Side chain edits in a minibinder against muconolactone Delta-isomerase

The target is muconolactone Delta-isomerase from the Terrabacteria group, possibly just one domain of it: MEFLVRTENLLPPDTPDETREQLRTGERERARQLREAGILKRLWRVPGRNATVGLYEADDPAALHDALASLPMWKWMDVSVETLATHPQEK

The starting design is a minibinder of 87 residues: MRVPGFEAAVAAEDGPRKVRFFVQILEAIFMYYANAPVESEEDVERLLRRARRDLRRKFPPEGFREFIEEVLRRIRRELLEKLRRQQ

The site on the target includes a helix running through P61, A62, H65, D66 and L68, a loop carrying W74, and a strand running from M77 through V81 to T83. Target M1, L10, D59 and D60 also belong to it. The binder meets this surface mainly with helix 2, from R17 to Y32, while D54, R57 and K58 on its helix 3 reach the target helix. Every structure and outcome here is computed, with no assay behind any verdict. Each step edits the best design so far and is compared with it.

Step 1 is A28N, in binder helix 2, and it is likely a large setback. The original alanine rests its methyl group against the ring of target P61. With asparagine, the binder cannot be placed reliably on the target, so there are no new contacts to inspect. A reasonable inference is that a larger, polar side chain fits poorly at this close, nonpolar contact. A28 stays.

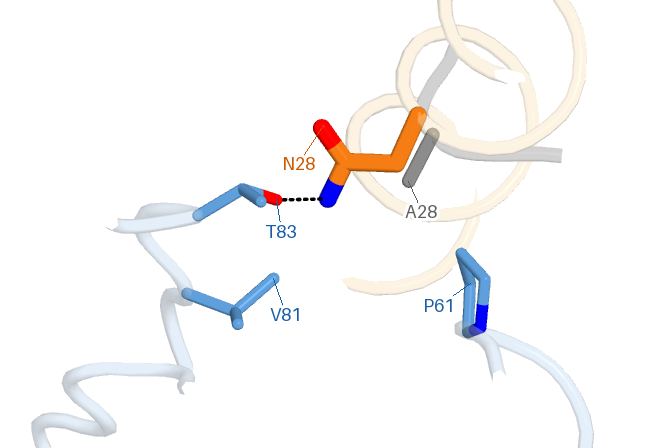
Binder edit A28N is shown with the old side chain in gray, the new one in orange, and target P61, V81 and T83 in blue. The close-ups each come from a single predicted structure, whose polar contacts are dashed; only those that persist from model to model count as bonds in the text.

Step 2 is R20Q, also in helix 2, and predicted affinity comes back about flat. Arginine forms a salt bridge with target D78 and lies against target S80. Glutamine gives up the salt bridge but keeps the S80 contact. This suggests that the charge pair adds little overall, as often happens where water competes for both partners. The edit is not carried forward.

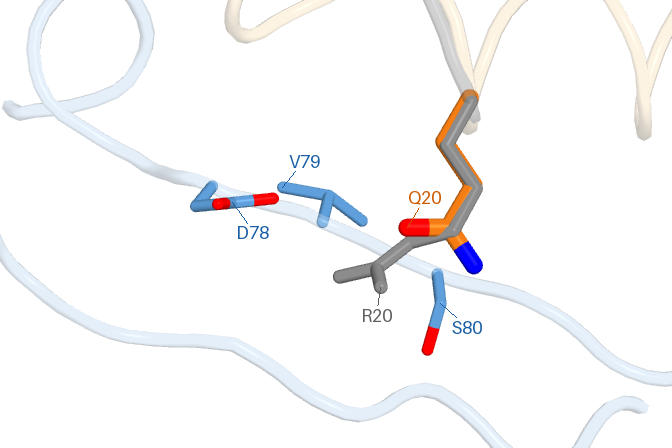
Binder edit R20Q appears beside target D78, V79 and S80.

Step 3, F21L, yields a binder predicted to grip the target less firmly than the best design so far. The phenylalanine, on helix 2, sits among target H65, L68, W74, V79 and V81, a mostly hydrophobic pocket between helix and strand. The leucine variant has no dependable modelled placement. Leucine is hydrophobic too, so what it lacks is probably the reach and flat face of an aromatic ring. The edit is dropped.

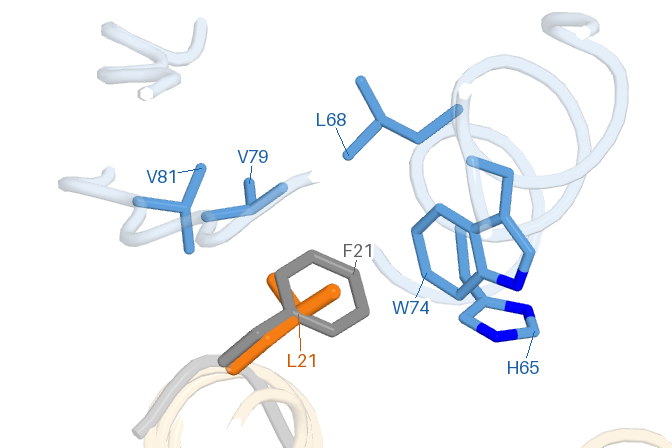
Binder edit F21L is drawn among target H65, L68, W74, V79 and V81.

In step 4, the R20F variant is expected to engage the target less strongly than the best design so far. It replaces the flexible, charged side chain that meets target D78 and S80 with a rigid nonpolar ring, and the arrangement of the complex becomes uncertain. The ring may be a poor match for that polar face of the strand, in shape or chemistry. R20 stays.

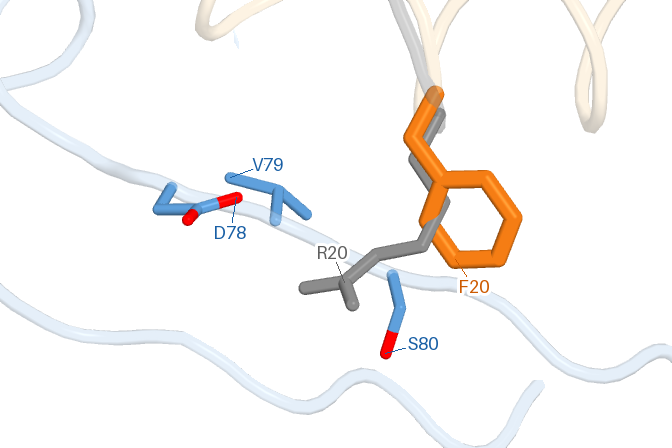
Binder edit R20F is shown with target D78, V79 and S80.

Step 5 is F22Y, in helix 2, and it is likely an improvement. Phenylalanine already leans on target H65. Tyrosine preserves that contact and adds a hydrogen bond to the same histidine. Histidine offers both a flat ring and nitrogens that can pair with a hydroxyl, which plausibly explains the gain. Y22 is carried forward.

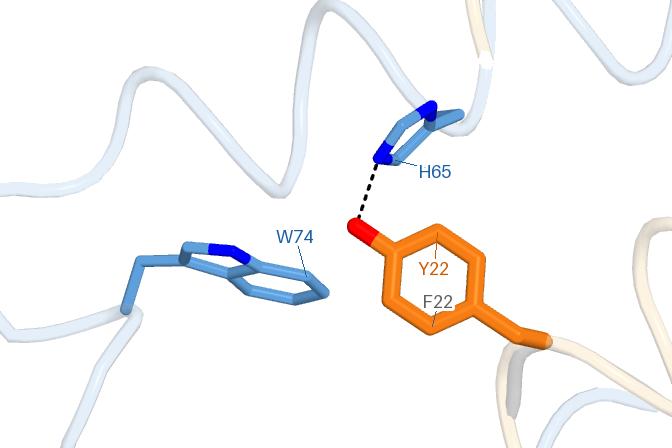
Binder edit F22Y appears with target H65 and W74.

Step 6 is A28Q, and predicted affinity is sharply down. In place of the compact alanine contact with target P61, there is no trustworthy picture of the bound state. Glutamine is longer and more flexible than asparagine, yet that freedom brings no rescue. Both results fit a space too tight for an amide, so alanine remains.

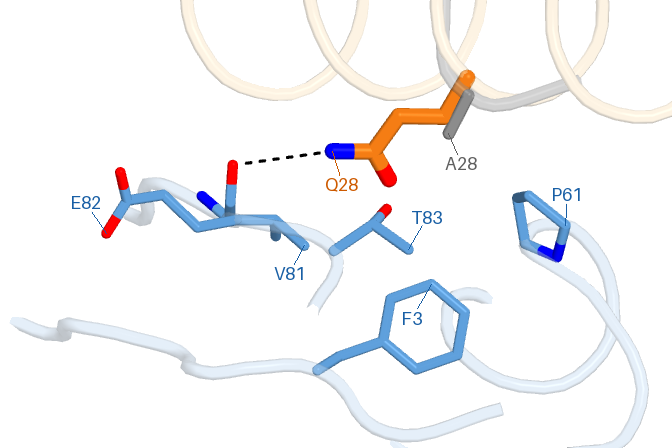
Binder edit A28Q is drawn with target F3, P61, V81, E82 and T83.

Step 7, D54G in helix 3, yields a binder modelled to hold the target about as firmly as the best design so far. The aspartate touches target A62 but also sits near the negative charge of target D60. Glycine makes no lasting target contact, and a hydrogen bond from binder K58 to target H65 disappears as well. Relief from charge repulsion may offset the lost contacts, or the position may simply matter little. D54 is retained.

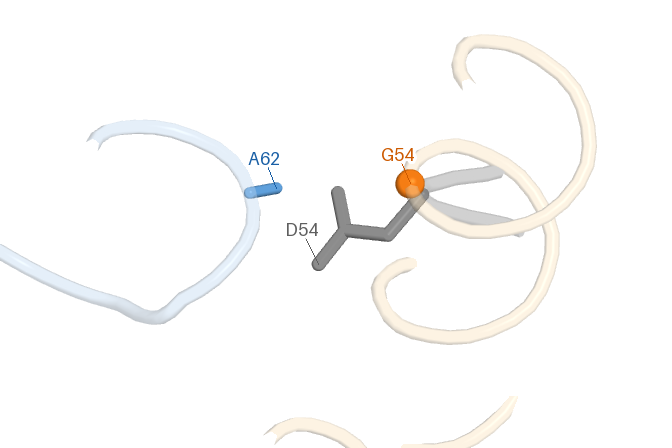
Binder edit D54G is shown next to target A62.

In step 8, the A28D variant is predicted to engage the target far less strongly than the best design so far. Alanine's methyl against target P61 becomes a carboxylate, and again the binder has no reliable placement. Burying a charge is costly, but the neutral amides also fare badly here, so added size or polarity is the likelier shared cause. These variants cannot separate the two. The edit is dropped.

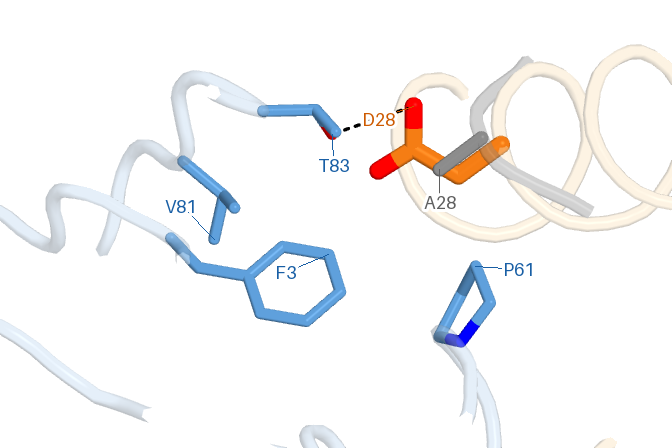
Binder edit A28D appears with target F3, P61, V81 and T83.

Step 9 is F21Y, and it is likely a large improvement. Tyrosine keeps the ring's contacts with target H65, L68, W74, V79 and V81 and adds a hydrogen bond to H65. Meanwhile, binder Y22 and K58 lose their hydrogen bonds to that histidine, and K58 loses its bond to the backbone of target A62. A gain despite those losses suggests that position 21 is a particularly good place from which to bond H65. Read alongside F21L, it points to a pocket that suits an aromatic ring with a polar tip. The best design so far now carries Y21 and Y22.

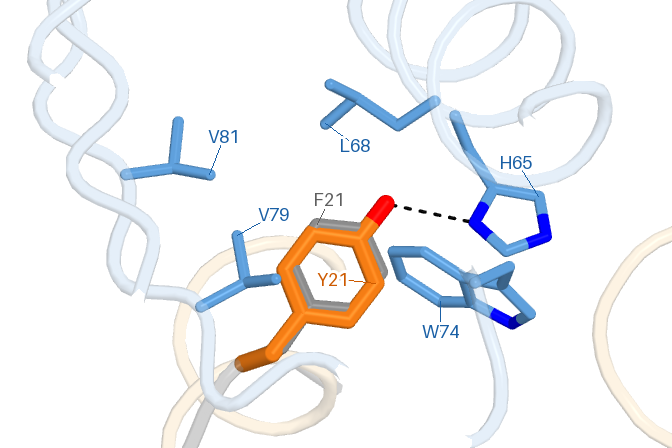
Binder edit F21Y is shown among target H65, L68, W74, V79 and V81.

Step 10 is I29V, in helix 2, and computed affinity goes down. Isoleucine sits against target P61, whereas valine, one carbon smaller, only grazes it. Binder K58 recovers its hydrogen bond to the backbone of target A62, but that apparently does not make up for the looser hydrophobic fit. I29 stays.

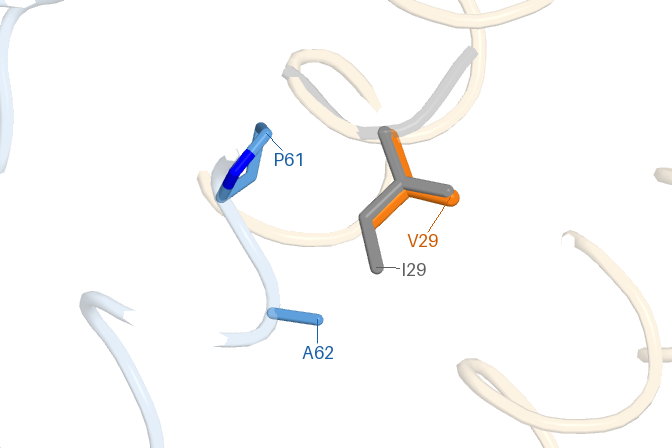
Binder edit I29V is drawn beside target P61 and A62.

Step 11, I29F, gives a binder expected to grip the target less firmly than the best design so far. Phenylalanine keeps the contact with target P61 and extends to A62, while binder I25 also comes against P61. The added contacts do not explain the decline. With valine losing ground too, the position seems to prefer isoleucine's particular size and shape, and isoleucine is kept.

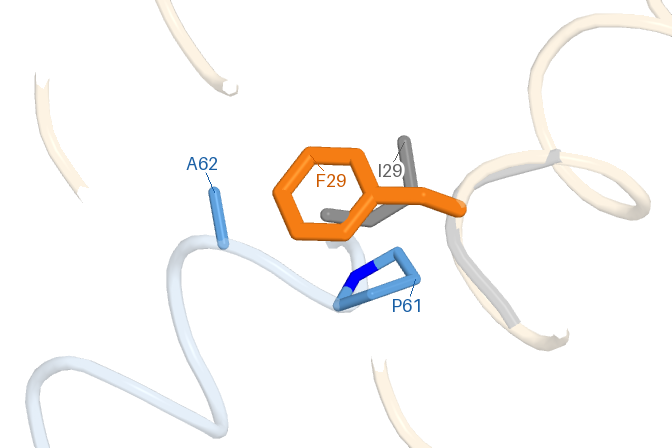
Binder edit I29F appears beside target P61 and A62.

In step 12, the Y32R variant is modelled to engage the target much less strongly than the best design so far. This helix 2 tyrosine lies against target M1, D60 and P61. Arginine still reaches M1 and D60 and adds a hydrogen bond to the backbone of target D59, but it lets go of P61. Helix 3 is affected too: binder R57 moves its salt bridge from target D66 to D60, and binder D54 leaves target A62. Aromatic rings pair well with proline, so losing that contact, together with the rearrangement, probably outweighs the new polar bonds. Y32 remains.

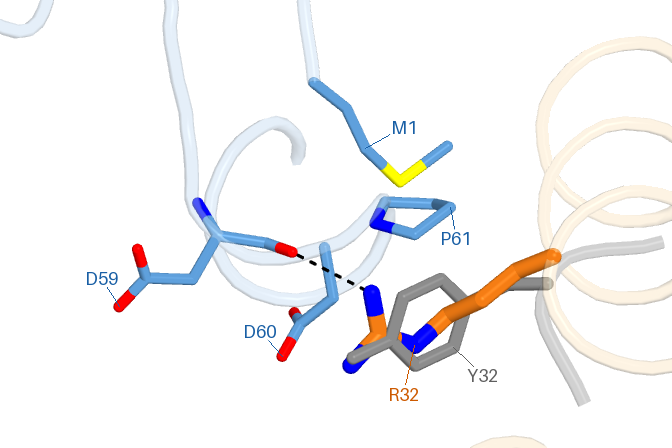
Binder edit Y32R is shown with target M1, D59, D60 and P61.

Step 13 is R17M, early in helix 2, and it is likely a wash. Arginine touches target L10, while methionine spreads across L10, W76, M77 and D78. The wider footprint brings no clear predicted benefit, perhaps because these contacts are shallow and lie at the edge of the site. The edit is not carried forward.

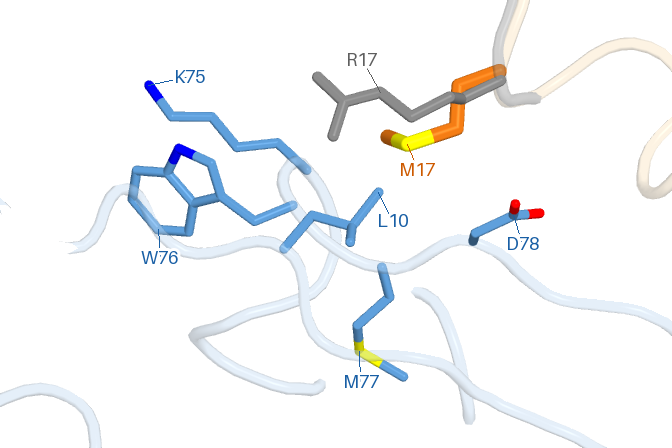
Binder edit R17M is drawn with target L10, K75, W76, M77 and D78.

Step 14 is V71L, in helix 4, and predicted affinity drops. Neither valine nor leucine makes a persistent contact with the target. The only change at the interface is that binder I25 meets target P61, which does not account for the loss. An indirect effect on how the binder's own helices fit together is possible. V71 stays.

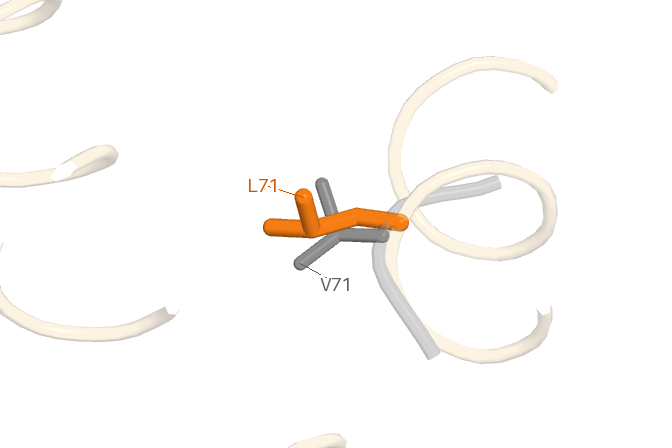
Binder edit V71L is shown with no target residue near enough to draw.

Step 15, Q24P in the middle of helix 2, yields a binder predicted to hold the target far less firmly than the best design so far. Glutamine lies along target S80 and V81 and hydrogen bonds to the V81 backbone. Proline loses that bond and only brushes V81, and binder R20 also slips off target S80. Because proline lacks a backbone NH and tends to bend helices, the damage could come from distortion as well as from the missing amide. The edit is dropped.

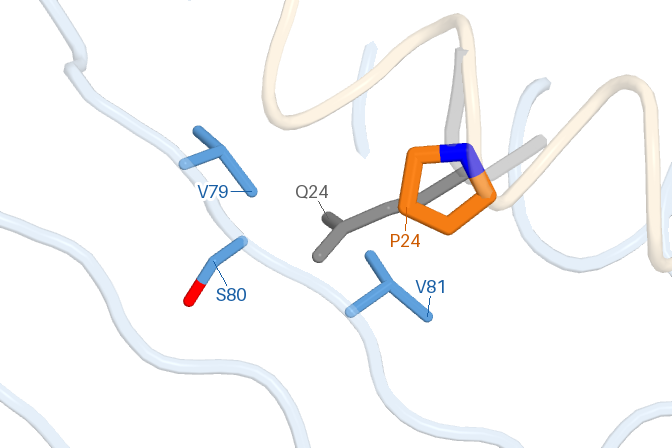
Binder edit Q24P appears with target V79, S80 and V81.

In step 16, the R20N variant is expected to engage the target less strongly than the best design so far. Asparagine gives up the salt bridge to target D78 and makes only glancing contact with V79 and S80, although binder K58 regains its bond to the target A62 backbone. Glutamine, tried on the starting design, also loses the salt bridge but keeps the S80 contact and holds level. Taken with R20F, this suggests that a long, flexible polar side chain matters more here than the charge. R20 is retained.

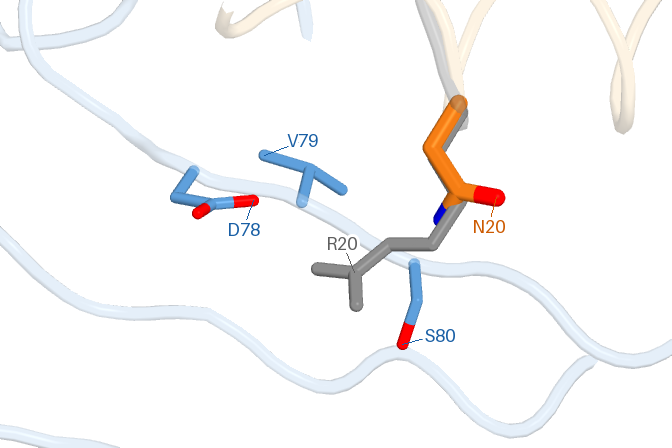
Binder edit R20N is drawn beside target D78, V79 and S80.

Step 17 is K58V, in helix 3, and it is likely an improvement. Lysine rests on target A62 and H65 and forms a salt bridge with target D66. Valine keeps the A62 and H65 contacts without the charge pair. Binder R57, which has its own salt bridge to D66, now also nestles against that residue, and binder I25 meets target P61. Binder Y21 stops packing against H65 but still hydrogen bonds to it. A compact nonpolar side chain may let the helices seat better while R57 takes care of D66. The I25 contact is unlikely to be the whole explanation, since it also appears with I29F and V71L. V58 is carried forward.

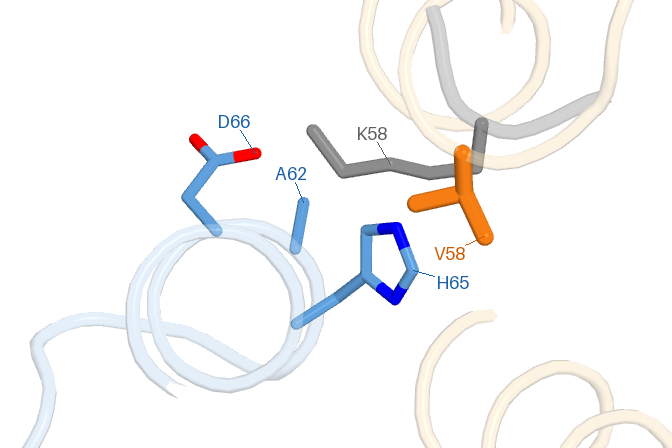
Binder edit K58V is shown with target A62, H65 and D66.

The best design overall combines F21Y, F22Y and K58V. It ranks far above the start in the predictions, and its interface is modelled with confidence.

Its sequence is: MRVPGFEAAVAAEDGPRKVRYYVQILEAIFMYYANAPVESEEDVERLLRRARRDLRRVFPPEGFREFIEEVLRRIRRELLEKLRRQQ

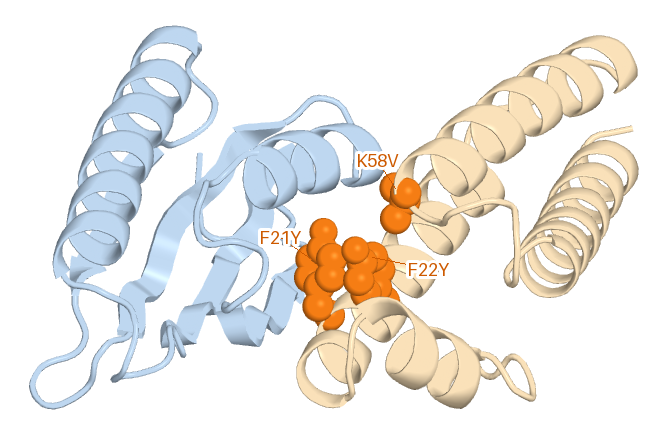
The whole final complex is shown with the target in pale blue, the binder in pale orange, and the side chains changed by F21Y, F22Y and K58V as orange spheres.

For this target, the predictions favor a binder helix that spans the target's helix and strand, with tyrosine at binder position 21. Its ring sits against target L68, W74, V79 and V81 while its hydroxyl bonds to H65. Tyrosine is also favored at binder position 22, though that comparison comes before Y21 takes over the hydrogen bond. Around target P61, the preference is for a closely fitted set of binder side chains: a small alanine at 28, isoleucine at 29 and an aromatic tyrosine at 32.

Along the target strand, the predictions favor glutamine at binder position 24, bonding to the V81 backbone, and a long polar side chain such as arginine or glutamine at 20. On binder helix 3, they favor valine over lysine at 58, against target A62 and H65, with binder R57 pairing with target D66. Binder positions 17 and 54 each tolerate the one substitution tried.

The binder edits to avoid, on these predictions, are above all larger polar or charged residues at 28, proline at 24 and arginine at 32. Leucine at 21, phenylalanine or asparagine at 20, and valine or phenylalanine at 29 are also disfavored, as is leucine at 71, even though it makes no steady contact with the target.